Design review: an antibody Fv against a SWIM-type domain from a tailed phage

A tyrosine on a strand is the landmark of this site. Around it lie a tryptophan, an arginine and small nonpolar residues. Beyond them run a loop crowded with glutamates and a C-terminal stretch that offers a phenylalanine and a methionine. The target is a SWIM-type domain-containing protein from Caudoviricetes, the tailed phages, and the sequence shown may be only one of its domains. The binder is an antibody Fv, a VH paired with a VL. Structures and binding outcomes here are all computed, not measured, and would need experiments to confirm them.

Target sequence: MMQHSTDYNSTYGALGMGDRFQTTQHGKVVTVAWTEGSVDGSLTYVREADGTLATVPTYGRVHVTERAPRCGCGRRFENCEHECEWPEELEDLFMV
Starting design: VH: EVQLQESGPSLVKPSQTLSLTCSVTGDSITSNLWSWIRKFPGNKLEYMGYILFDGNTNYHPSLKSRISITRDTSKNQYYLQLNSVTTEDTATYYCASDNPAVWGAGTTVTVSS VL: DIVLTQSPATLSVTPGDSVSLSCRASQSVGRRLHWYQQKSHESPRLLIKYAKIRASGIPSRFSGSGSGTDFTLSINSVETEDFGMYFCQQTKSHNKTFGGGTKLEIK

Backbone model:
Amino acid sequence: MMQHSTDYNSTYGALGMGDRFQTTQHGKVVTVAWTEGSVDGSLTYVREADGTLATVPTYGRVHVTERAPRCGCGRRFENCEHECEWPEELEDLFMV
Amino acid sequence: EVQLQESGPSLVKPSQTLSLTCSVTGDSITSNLWSWIRKFPGNKLEYMGYILFDGNTNYHPSLKSRISITRDTSKNQYYLQLNSVTTEDTATYYCASDNPAVWGAGTTVTVSS
Amino acid sequence: DIVLTQSPATLSVTPGDSVSLSCRASQSVGRRLHWYQQKSHESPRLLIKYAKIRASGIPSRFSGSGSGTDFTLSINSVETEDFGMYFCQQTKSHNKTFGGGTKLEIK
Repeated sequence: MMQHSTDYNSTYGALGMGDRFQTTQHGKVVTVAWTEGSVDGSLTYVREADGTLATVPTYGRVHVTERAPRCGCGRRFENCEHECEWPEELEDLFMV
Repeated sequence: EVQLQESGPSLVKPSQTLSLTCSVTGDSITSNLWSWIRKFPGNKLEYMGYILFDGNTNYHPSLKSRISITRDTSKNQYYLQLNSVTTEDTATYYCASDNPAVWGAGTTVTVSS
Repeated sequence: DIVLTQSPATLSVTPGDSVSLSCRASQSVGRRLHWYQQKSHESPRLLIKYAKIRASGIPSRFSGSGSGTDFTLSINSVETEDFGMYFCQQTKSHNKTFGGGTKLEIK
């Protein structure tokens, strides 16, 4: 199999709310609704926009097809300390 | 719609174990994050810990030596055990889901001789 | 633990007044700050998530603002059903914490 490493541009732990990703080259593209790391950082918990929940390795490889907008600070909306615009269509997807 | 109901004893003696049940309807306990929170006299809230959809748990460090949160997926219930209670554990105990954020009605537990 | 300090402890108002409730965090929580309402003899209800997103079914007179360490819940034109306790909660750390609460009461 060729080009495997070039098809994976990120990790589960780097996903943010609103990012779109796939785990295989021609697999389903999904949108992240919620994500959180385990206490020791070895696992990442992900809720997809369709309600699907998964526990995955933090350093597991994924292909990000689209990043959600980031604030001017470069951080995800949920972590940003600055005023920034967030796409309103994602708001109902956010878990507390 | 998700509904949660706490059940258990209203009176527990010091040094005993407090055991509470949260019964969940309208959602599967494998589909959410499930919490225990307590409210002390004087309106102070303390987040005690949670159990995730996959069974992993996290506990407040001050309770870690005496708390256990478990579940029974076949009964769609999750549980709180708090060992070695003292009068300072007197509180109203709530179970809660994370999405949607819904709390049970709460159950008042008094720890007294 | 991240400490959340709510002020004032008690806020006495007449229906129709507009009010602001403060929550200050001991360290940055980004936007992971949520507001709950608890009326007498009721369970807490989520009002605002992620600092400014109204939860489903919450009236537009409730709004939230802030990020980092300073957060505000605003109630435009308080109604009689709004009296009760208001709590902020941070979820930045796995050791989630609540503020001490603000009691909104009728003057």

Numbering runs sequentially along each chain. Binder residues carry a VH or VL label; residues without one belong to the target. At the outset, VH Leu52 and VH Phe53 in CDR-H2 cover Tyr45, VH Asn99 in CDR-H3 rests on Met95, and the VL reaches the acidic loop through VL Ser28, VL Arg31 and VL Arg32. Each mutant below is compared with the baseline, meaning the best design so far.

1. The first mutant combines VH Phe53Leu and VH Asn56Thr in CDR-H2 with VL Lys52Arg in CDR-L2. VH Phe53 covers the target's Tyr45, Leu53 and Ala54, VH Asn56 grazes Leu43 and Tyr45, and VL Lys52 lies lightly against Cys84. The VH Phe53Leu/VH Asn56Thr/VL Lys52Arg change is predicted to hurt binding, so the baseline stands. VL Arg52 does gain a salt bridge with Glu83 and a hydrogen bond to the backbone of Cys84. VH Leu53, however, keeps only Leu53 of the target, and VH Thr56 holds nothing steadily. A likely factor is the loss of the aromatic ring beside Tyr45, though the three substitutions are not separated.

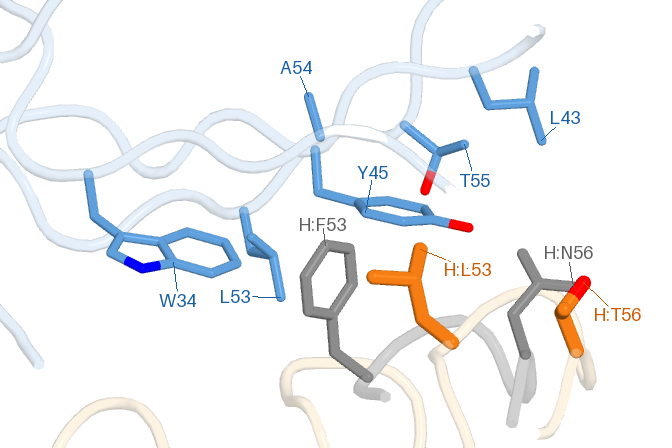
Close-up of VH Phe53Leu and VH Asn56Thr near the target's Trp34, Leu43, Tyr45, Leu53, Ala54 and Thr55, with the old side chains gray, the new ones orange and the target residues blue. The close-ups each come from a single predicted structure, whose polar contacts are dashed; the description keeps to bonds found in a majority of the models.

2. Next come VH Ser31Thr in CDR-H1, VL Ser28Pro in CDR-L1 and VL Thr91Tyr in CDR-L3. VL Ser28 hydrogen-bonds to Glu81, while VH Ser31 only brushes Arg47 and Leu53, and VL Thr91 only brushes Val96. The VH Ser31Thr/VL Ser28Pro/VL Thr91Tyr mutant shows greatly reduced predicted binding to the target, and the baseline is kept. The model cannot place the new side chains reliably, so contacts explain little. Proline has no polar side-chain group with which to answer Glu81, which may contribute.

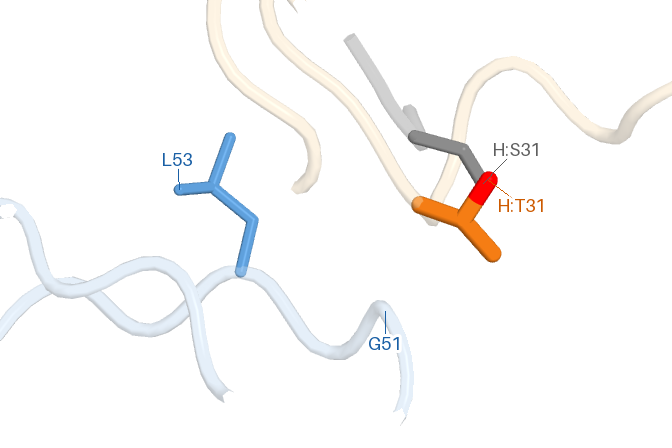
Close-up of VH Ser31Thr near the target's Gly51 and Leu53.

3. A single substitution follows in CDR-H2, VH Leu52Tyr. The leucine lies against the target's Tyr45. When VH Leu52Tyr is introduced, the modelled complex with the target is tighter, and this mutant becomes the baseline. VH Tyr52 still covers Tyr45 and adds both packing and a hydrogen bond to Glu36. Nearby, VH Asp54 shifts its hydrogen bond from Thr55 to Tyr45, and VH Asn56 also bonds to Tyr45. The probable reason is that tyrosine offers an aromatic face and a polar hydroxyl together, where leucine offers only nonpolar bulk.

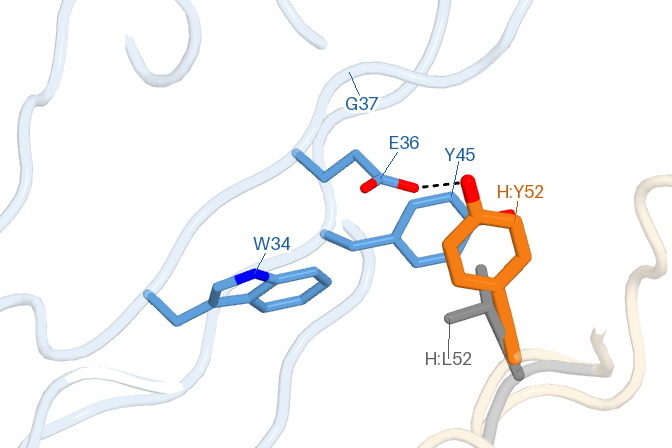
Close-up of VH Leu52Tyr near the target's Trp34, Glu36, Gly37 and Tyr45.

4. This mutant pairs VH Asp54Ala in CDR-H2 with VL His94Gln in CDR-L3. VH Asp54 bonds to and packs against Tyr45; VL His94 sits on Glu36 and Val39 and hydrogen-bonds to the backbone of Gly37. In silico, the affinity of the VH Asp54Ala/VL His94Gln mutant declines relative to the baseline, which remains in place. VH Ala54 now touches Thr55 instead, and the VH Asn56 bond to Tyr45 also disappears. VL Gln94 keeps the Gly37 bond but not the packing. Alanine cannot form the side-chain hydrogen bond that aspartate made, a plausible part of the loss, although VL Gln94 may share in it.

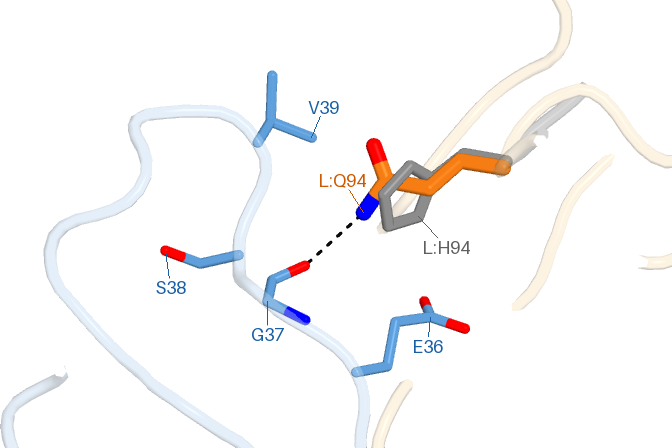
Close-up of VL His94Gln near the target's Glu36, Gly37, Ser38 and Val39.

5. VH Tyr52Thr is tested alone. The tyrosine it replaces hydrogen-bonds to Glu36 and packs against both Glu36 and Tyr45. Comment attached to VH Tyr52Thr: by computation, it seems to hurt binding, and the baseline keeps its tyrosine. VH Thr52 still reaches Tyr45 but loses Glu36. VH Phe53 and VH Asp54 also let go of Tyr45, with VH Asp54 returning to Thr55. A new salt bridge from VL Lys96 to Glu36 does not rescue the prediction. Threonine has a hydroxyl but no ring, and is probably too small to hold both neighbors.

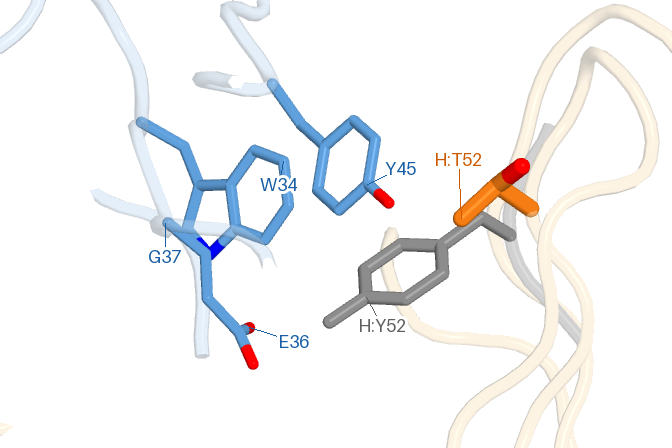
Close-up of VH Tyr52Thr near the target's Trp34, Glu36, Gly37 and Tyr45.

6. Here VH Asn99Phe in CDR-H3 is joined by VL Arg32His in CDR-L1. VH Asn99 rests on Met95, and VL Arg32 on Glu78. For VH Asn99Phe/VL Arg32His, the model expects binding to rise, and both substitutions enter the baseline. VH Phe99 turns to Trp34 and Arg47, while VL His32 stays on Glu78 and hydrogen-bonds to its backbone. VL Lys92 gains a hydrogen bond to Asn79, but several VL contacts with Phe77 and Val96 are lost. A large aromatic side chain plausibly suits Trp34 better than a small polar one, but this pairing cannot show which substitution matters more.

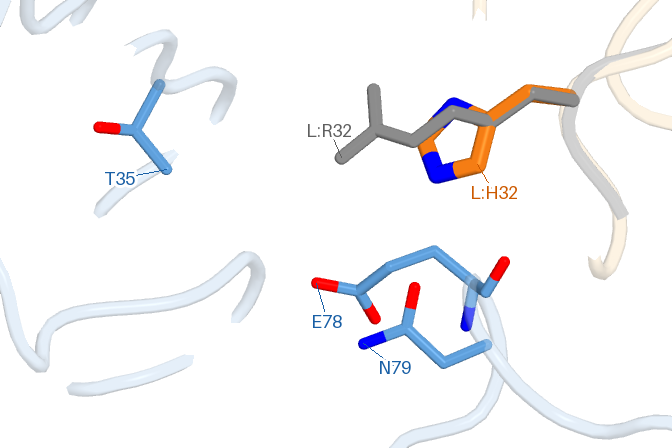
Close-up of VL Arg32His near the target's Thr35, Glu78 and Asn79.

7. Three substitutions are combined: VH Asn58Trp in CDR-H2, VL His32Arg in CDR-L1 and VL Tyr50Thr in CDR-L2. VH Asn58 lightly touches Glu36 and Val39, VL His32 holds Glu78 and its backbone, and VL Tyr50 covers Phe94. The VH Asn58Trp/VL His32Arg/VL Tyr50Thr change is predicted to hurt binding, leaving the baseline as it was. VH Trp58 settles on Val39, VL Arg32 keeps Glu78 and bonds to Asn79, and VL Thr50 still reaches Phe94. The only other recorded loss is the bond from VL Lys92 to Asn79. These contacts do not clearly explain the decline.

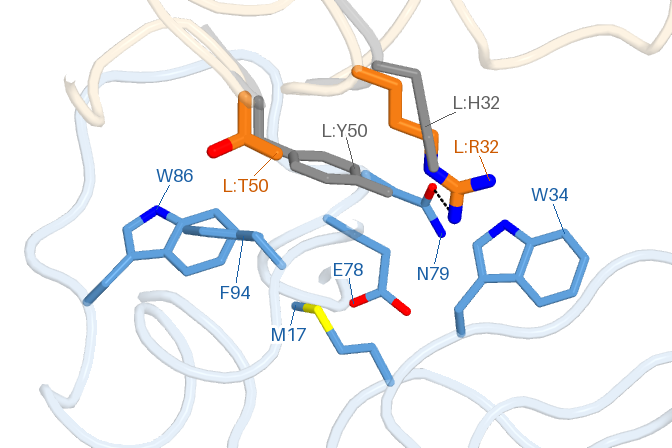
Close-up of VL His32Arg and VL Tyr50Thr near the target's Met17, Trp34, Glu78, Asn79, Trp86 and Phe94.

8. VH Tyr52Ile and VH Asp54Leu, both in CDR-H2, are made with VL Lys92Arg in CDR-L3. VH Tyr52 bonds to Glu36 and covers Tyr45, VH Asp54 bonds to Thr55 and lies on Tyr45, and VL Lys92 bonds to Asn79. The VH Tyr52Ile/VH Asp54Leu/VL Lys92Arg mutant shows reduced predicted binding to the target, and it is set aside. VH Ile52 finds Tyr45 and Leu53, yet VH Leu54 and VL Arg92 make only fleeting contact. VH Phe53 loses Tyr45, Leu53 and Ala54, despite new packing from VH Tyr50 and VH Asn56. Isoleucine and leucine cannot replace the side-chain hydrogen bonds of tyrosine and aspartate, a likely contribution.

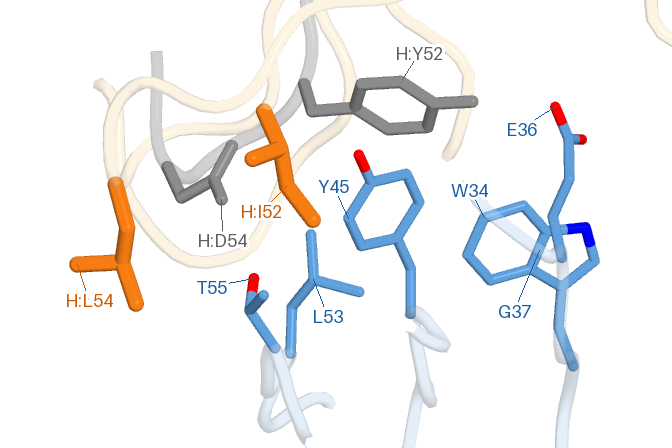
Close-up of VH Tyr52Ile and VH Asp54Leu near the target's Trp34, Glu36, Gly37, Tyr45, Leu53 and Thr55.

9. All three changes now fall in the VL: Tyr50Gly and Ile53Val in CDR-L2, and His94Lys in CDR-L3. VL Tyr50 and VL Ile53 both lie against Phe94; VL His94 contacts Glu36 and Val39 and bonds to the backbone of Gly37. When VL Tyr50Gly/Ile53Val/His94Lys is introduced, the modelled complex with the target is tighter, and the trio joins the baseline. VL Gly50 hardly meets Phe94, but VL Val53 covers Phe94 and Met95. VL Lys94 keeps Glu36 and the Gly37 bond, and VH Phe99 adds Leu53. In exchange, VL Ser28 loses Glu81 and VL Arg31 loses two backbone bonds. A positive lysine beside Glu36 is a reasonable partial explanation, but the three effects remain tangled.

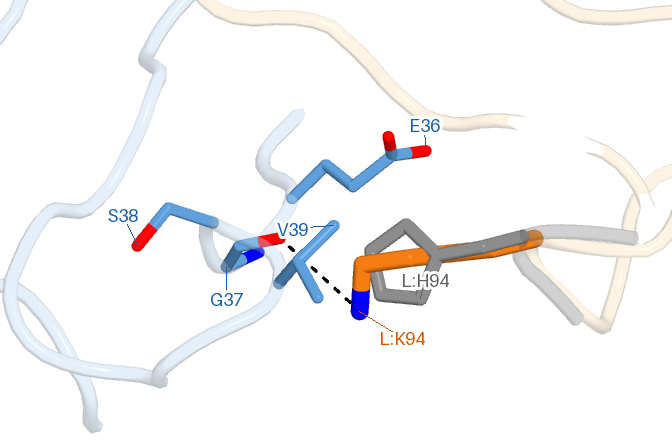
Close-up of VL His94Lys near the target's Glu36, Gly37, Ser38 and Val39.

10. VH Phe99Gln in CDR-H3 is paired with VL Lys49His in the framework. VH Phe99 covers Trp34, Arg47 and Leu53, while VL Lys49 packs on Phe94 and Met95 and bonds to the backbone of Phe94. In silico, the affinity of the VH Phe99Gln/VL Lys49His mutant declines relative to the baseline, so neither substitution is kept. VH Gln99 retains Arg47 and bonds to the backbone of Phe94, but VL His49 only skims the C-terminal residues. VL Arg31 also loses a salt bridge with Glu91. Glutamine swaps nonpolar aromatic surface for polarity, probably a poor exchange beside Trp34 and Leu53.

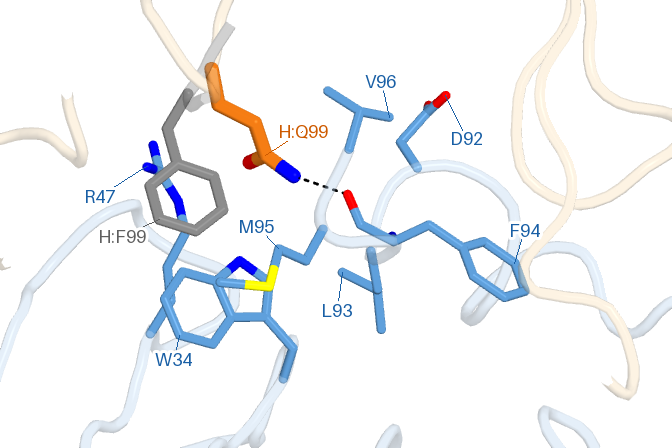
Close-up of VH Phe99Gln near the target's Trp34, Arg47, Asp92, Leu93, Phe94, Met95 and Val96.

11. Two VL glycines are replaced, with Gly30His in CDR-L1 and Gly50Glu in CDR-L2. VL Gly30 lightly touches Glu78, Asn79 and Cys80, and VL Gly50 grazes Phe94. Comment attached to VL Gly30His/Gly50Glu: by computation, it seems to hurt binding badly, and the baseline is unchanged. The new side chains do make contacts, VL His30 with Asn79 and Glu81, and VL Glu50 with Phe94. Yet VL Arg31 loses its backbone pairing with Glu78, its salt bridge with Glu91 and its packing on Phe94. Adding a negative charge near an already acidic surface is a likely liability, though VL His30 could also be at fault.

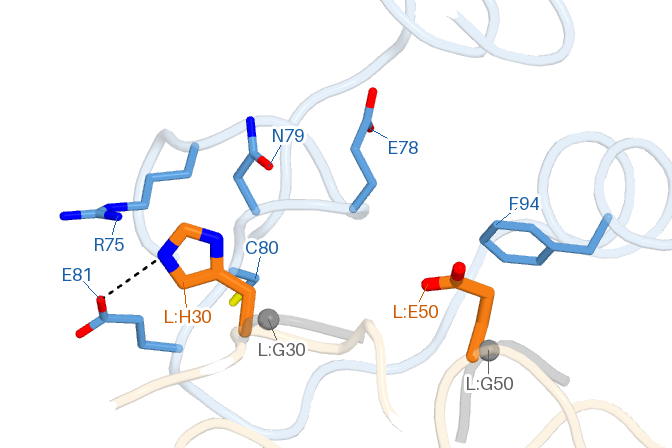
Close-up of VL Gly30His and VL Gly50Glu near the target's Arg75, Glu78, Asn79, Cys80, Glu81 and Phe94.

12. This mutant carries VH Phe53Tyr in CDR-H2, VH Phe99Asn in CDR-H3 and VL Arg31Lys in CDR-L1. VH Phe53 covers Trp34, Tyr45, Leu53 and Ala54; VH Phe99 covers Trp34, Arg47 and Leu53. VL Arg31 pairs backbone to backbone with Glu78, forms a salt bridge with Glu91 and packs on Trp86 and Phe94. For VH Phe53Tyr/VH Phe99Asn/VL Arg31Lys, the model expects binding to fall sharply, and the baseline is retained. VH Tyr53 keeps only Leu53, VH Asn99 barely meets Arg47 and Val96, and VL Lys31 keeps only Trp86. The broad loss of aromatic packing and of the Glu91 salt bridge fits the result, without assigning it to one substitution.

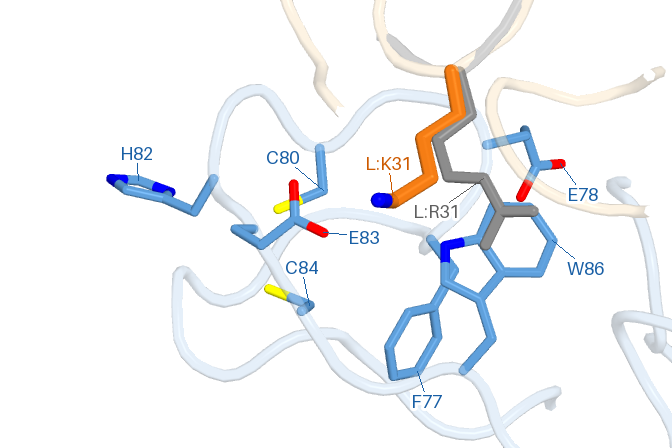
Close-up of VL Arg31Lys near the target's Phe77, Glu78, Cys80, His82, Glu83, Cys84 and Trp86.

13. VH Tyr52Ile returns, now with VH Thr57Glu, both in CDR-H2. VH Tyr52 holds Glu36 and Tyr45, and VH Thr57 only skims Val39. The VH Tyr52Ile/Thr57Glu change is predicted to hurt binding, and the baseline carries on without it. VH Ile52 packs on Tyr45 alone, VH Glu57 finds no lasting partner, and VH Phe53 and VH Asp54 both lose Tyr45. Isoleucine's inability to hydrogen-bond to Glu36 probably matters, though VH Glu57 may contribute.

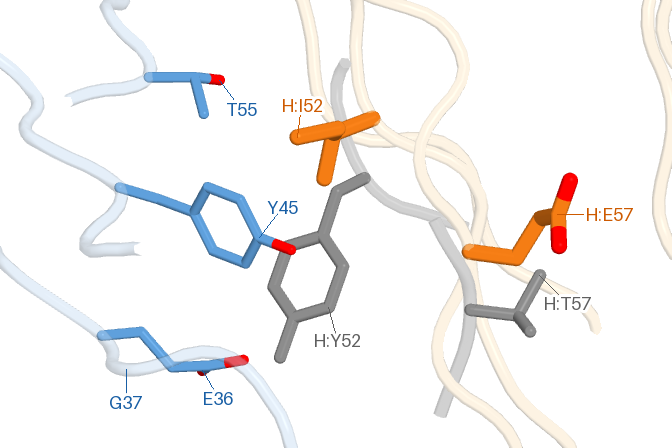
Close-up of VH Tyr52Ile and VH Thr57Glu near the target's Glu36, Gly37, Tyr45 and Thr55.

14. VH Phe99Asp is tested alone in CDR-H3, replacing a ring that lies over Trp34, Arg47 and Leu53. The VH Phe99Asp mutant shows reduced predicted binding to the target, and phenylalanine stays in the baseline. VH Asp99 gains a salt bridge with Arg47 and touches Met95, but gives up Trp34 and Leu53. The VL Arg31 salt bridge with Glu91 is lost as well. The new charge pair apparently does not repay the lost nonpolar, aromatic contact.

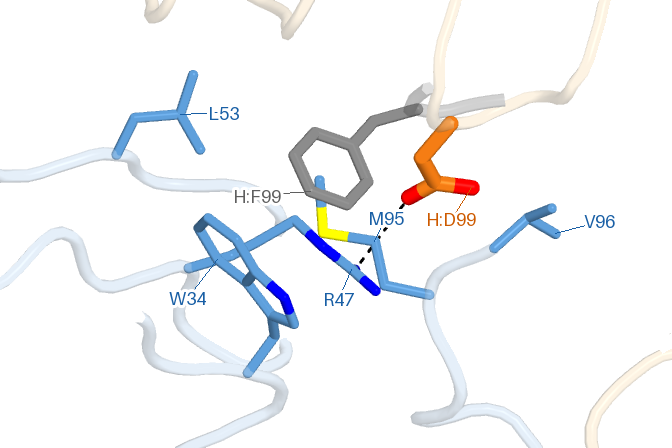
Close-up of VH Phe99Asp near the target's Trp34, Arg47, Leu53, Met95 and Val96.

15. VH Tyr52Phe in CDR-H2 is combined with VL Gly30Phe in CDR-L1 and VL Lys52Arg in CDR-L2. VH Tyr52 bonds to Glu36 and packs on it and Tyr45, VL Gly30 grazes Glu78, Asn79 and Cys80, and VL Lys52 forms a salt bridge with Glu83. When VH Tyr52Phe/VL Gly30Phe/VL Lys52Arg is introduced, the modelled complex with the target is weaker, and the baseline is not replaced. VH Phe52 keeps the packing but not the bond to Glu36. VL Phe30 covers Asn79, Cys80 and Glu81, and VL Arg52 trades Glu83 for Glu91. The missing tyrosine hydroxyl is a plausible cost, but the VL substitutions blur the comparison.

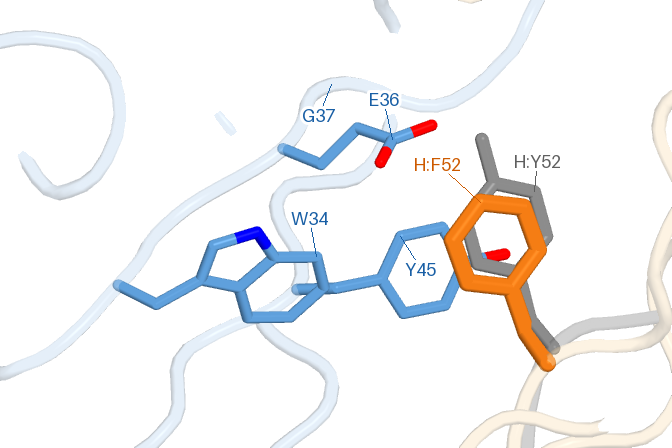
Close-up of VH Tyr52Phe near the target's Trp34, Glu36, Gly37 and Tyr45.

16. VH Ala101Ser in CDR-H3 accompanies VL Ser28Arg in CDR-L1 and VL Lys92Asn in CDR-L3. VH Ala101 has no steady contact with the target, VL Ser28 rests on Glu81, and VL Lys92 bonds to Asn79. In silico, the affinity of the VH Ala101Ser/VL Ser28Arg/VL Lys92Asn mutant improves over the baseline, and all three substitutions are adopted. VL Arg28 forms a salt bridge with Glu81, despite the like charge of nearby Arg75. VL Asn92 barely touches Asn79, which VL His32 now hydrogen-bonds, and VH Ser101 still touches nothing steadily. The added opposite charge at Glu81 is the clearest candidate reason, not an isolated one.

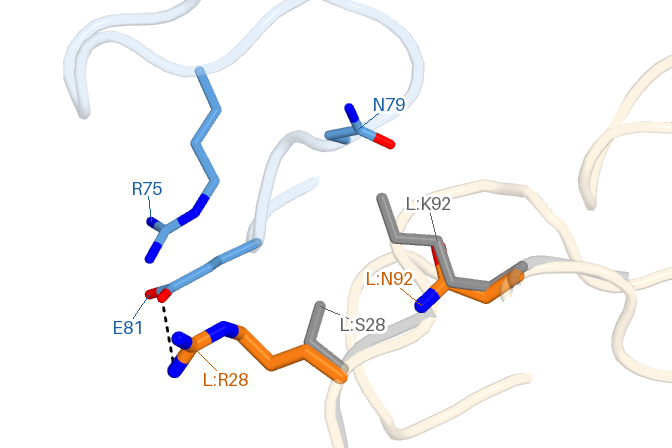
Close-up of VL Ser28Arg and VL Lys92Asn near the target's Arg75, Asn79 and Glu81.

This last mutant is the overall best, and its predicted binding is far better than that of the starting design. It carries VH Leu52Tyr, Asn99Phe and Ala101Ser, with VL Ser28Arg, Arg32His, Tyr50Gly, Ile53Val, Lys92Asn and His94Lys.

Final design: VH: EVQLQESGPSLVKPSQTLSLTCSVTGDSITSNLWSWIRKFPGNKLEYMGYIYFDGNTNYHPSLKSRISITRDTSKNQYYLQLNSVTTEDTATYYCASDFPSVWGAGTTVTVSS VL: DIVLTQSPATLSVTPGDSVSLSCRASQRVGRHLHWYQQKSHESPRLLIKGAKVRASGIPSRFSGSGSGTDFTLSINSVETEDFGMYFCQQTNSKNKTFGGGTKLEIK

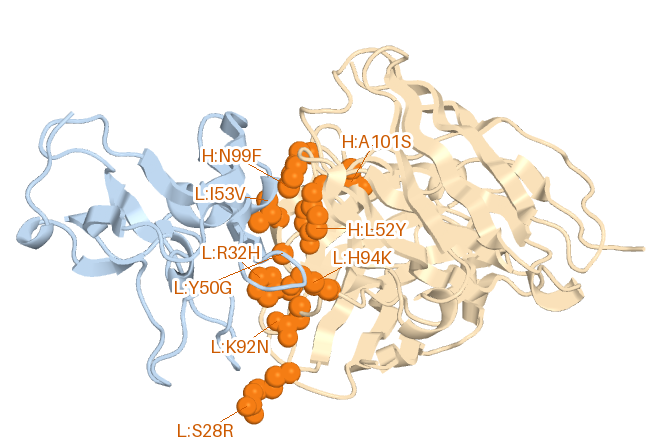
The whole final complex, with the target pale blue, the binder pale orange and the side chains that differ from the start shown as orange spheres.

What this target wants, as far as the predictions go, is an aromatic VH over the strands and a positively charged VL along the acidic loop. The firmest lesson is at VH 52, where tyrosine is favored because it can pack on Tyr45 and hydrogen-bond to Glu36. Leucine and threonine are each predicted to be weaker in direct comparisons, and isoleucine and phenylalanine also fare worse, though only in combinations. At VH 99, phenylalanine over Trp34, Arg47 and Leu53 is favored. Aspartate loses ground on its own even with a salt bridge to Arg47, and mutants carrying glutamine or asparagine there decline too.

The evidence is softer elsewhere. Keeping VH Phe53 and VH Asp54 looks prudent, since every mutant that replaces either is predicted to be worse, but never in isolation. On the VL, the predictions favor arginine at 28 and 31, facing Glu81 and Glu91, and lysine at 94, beside Glu36. They also favor leaving glycine at VL 50, where glutamate appears in a much weaker mutant. New contacts alone are a poor guide: several mutants gain salt bridges or packing and still decline. The changes to avoid first are those that strip the ring or hydroxyl from VH Tyr52, put a polar or acidic side chain at VH 99, or add negative charge beside the target's glutamates.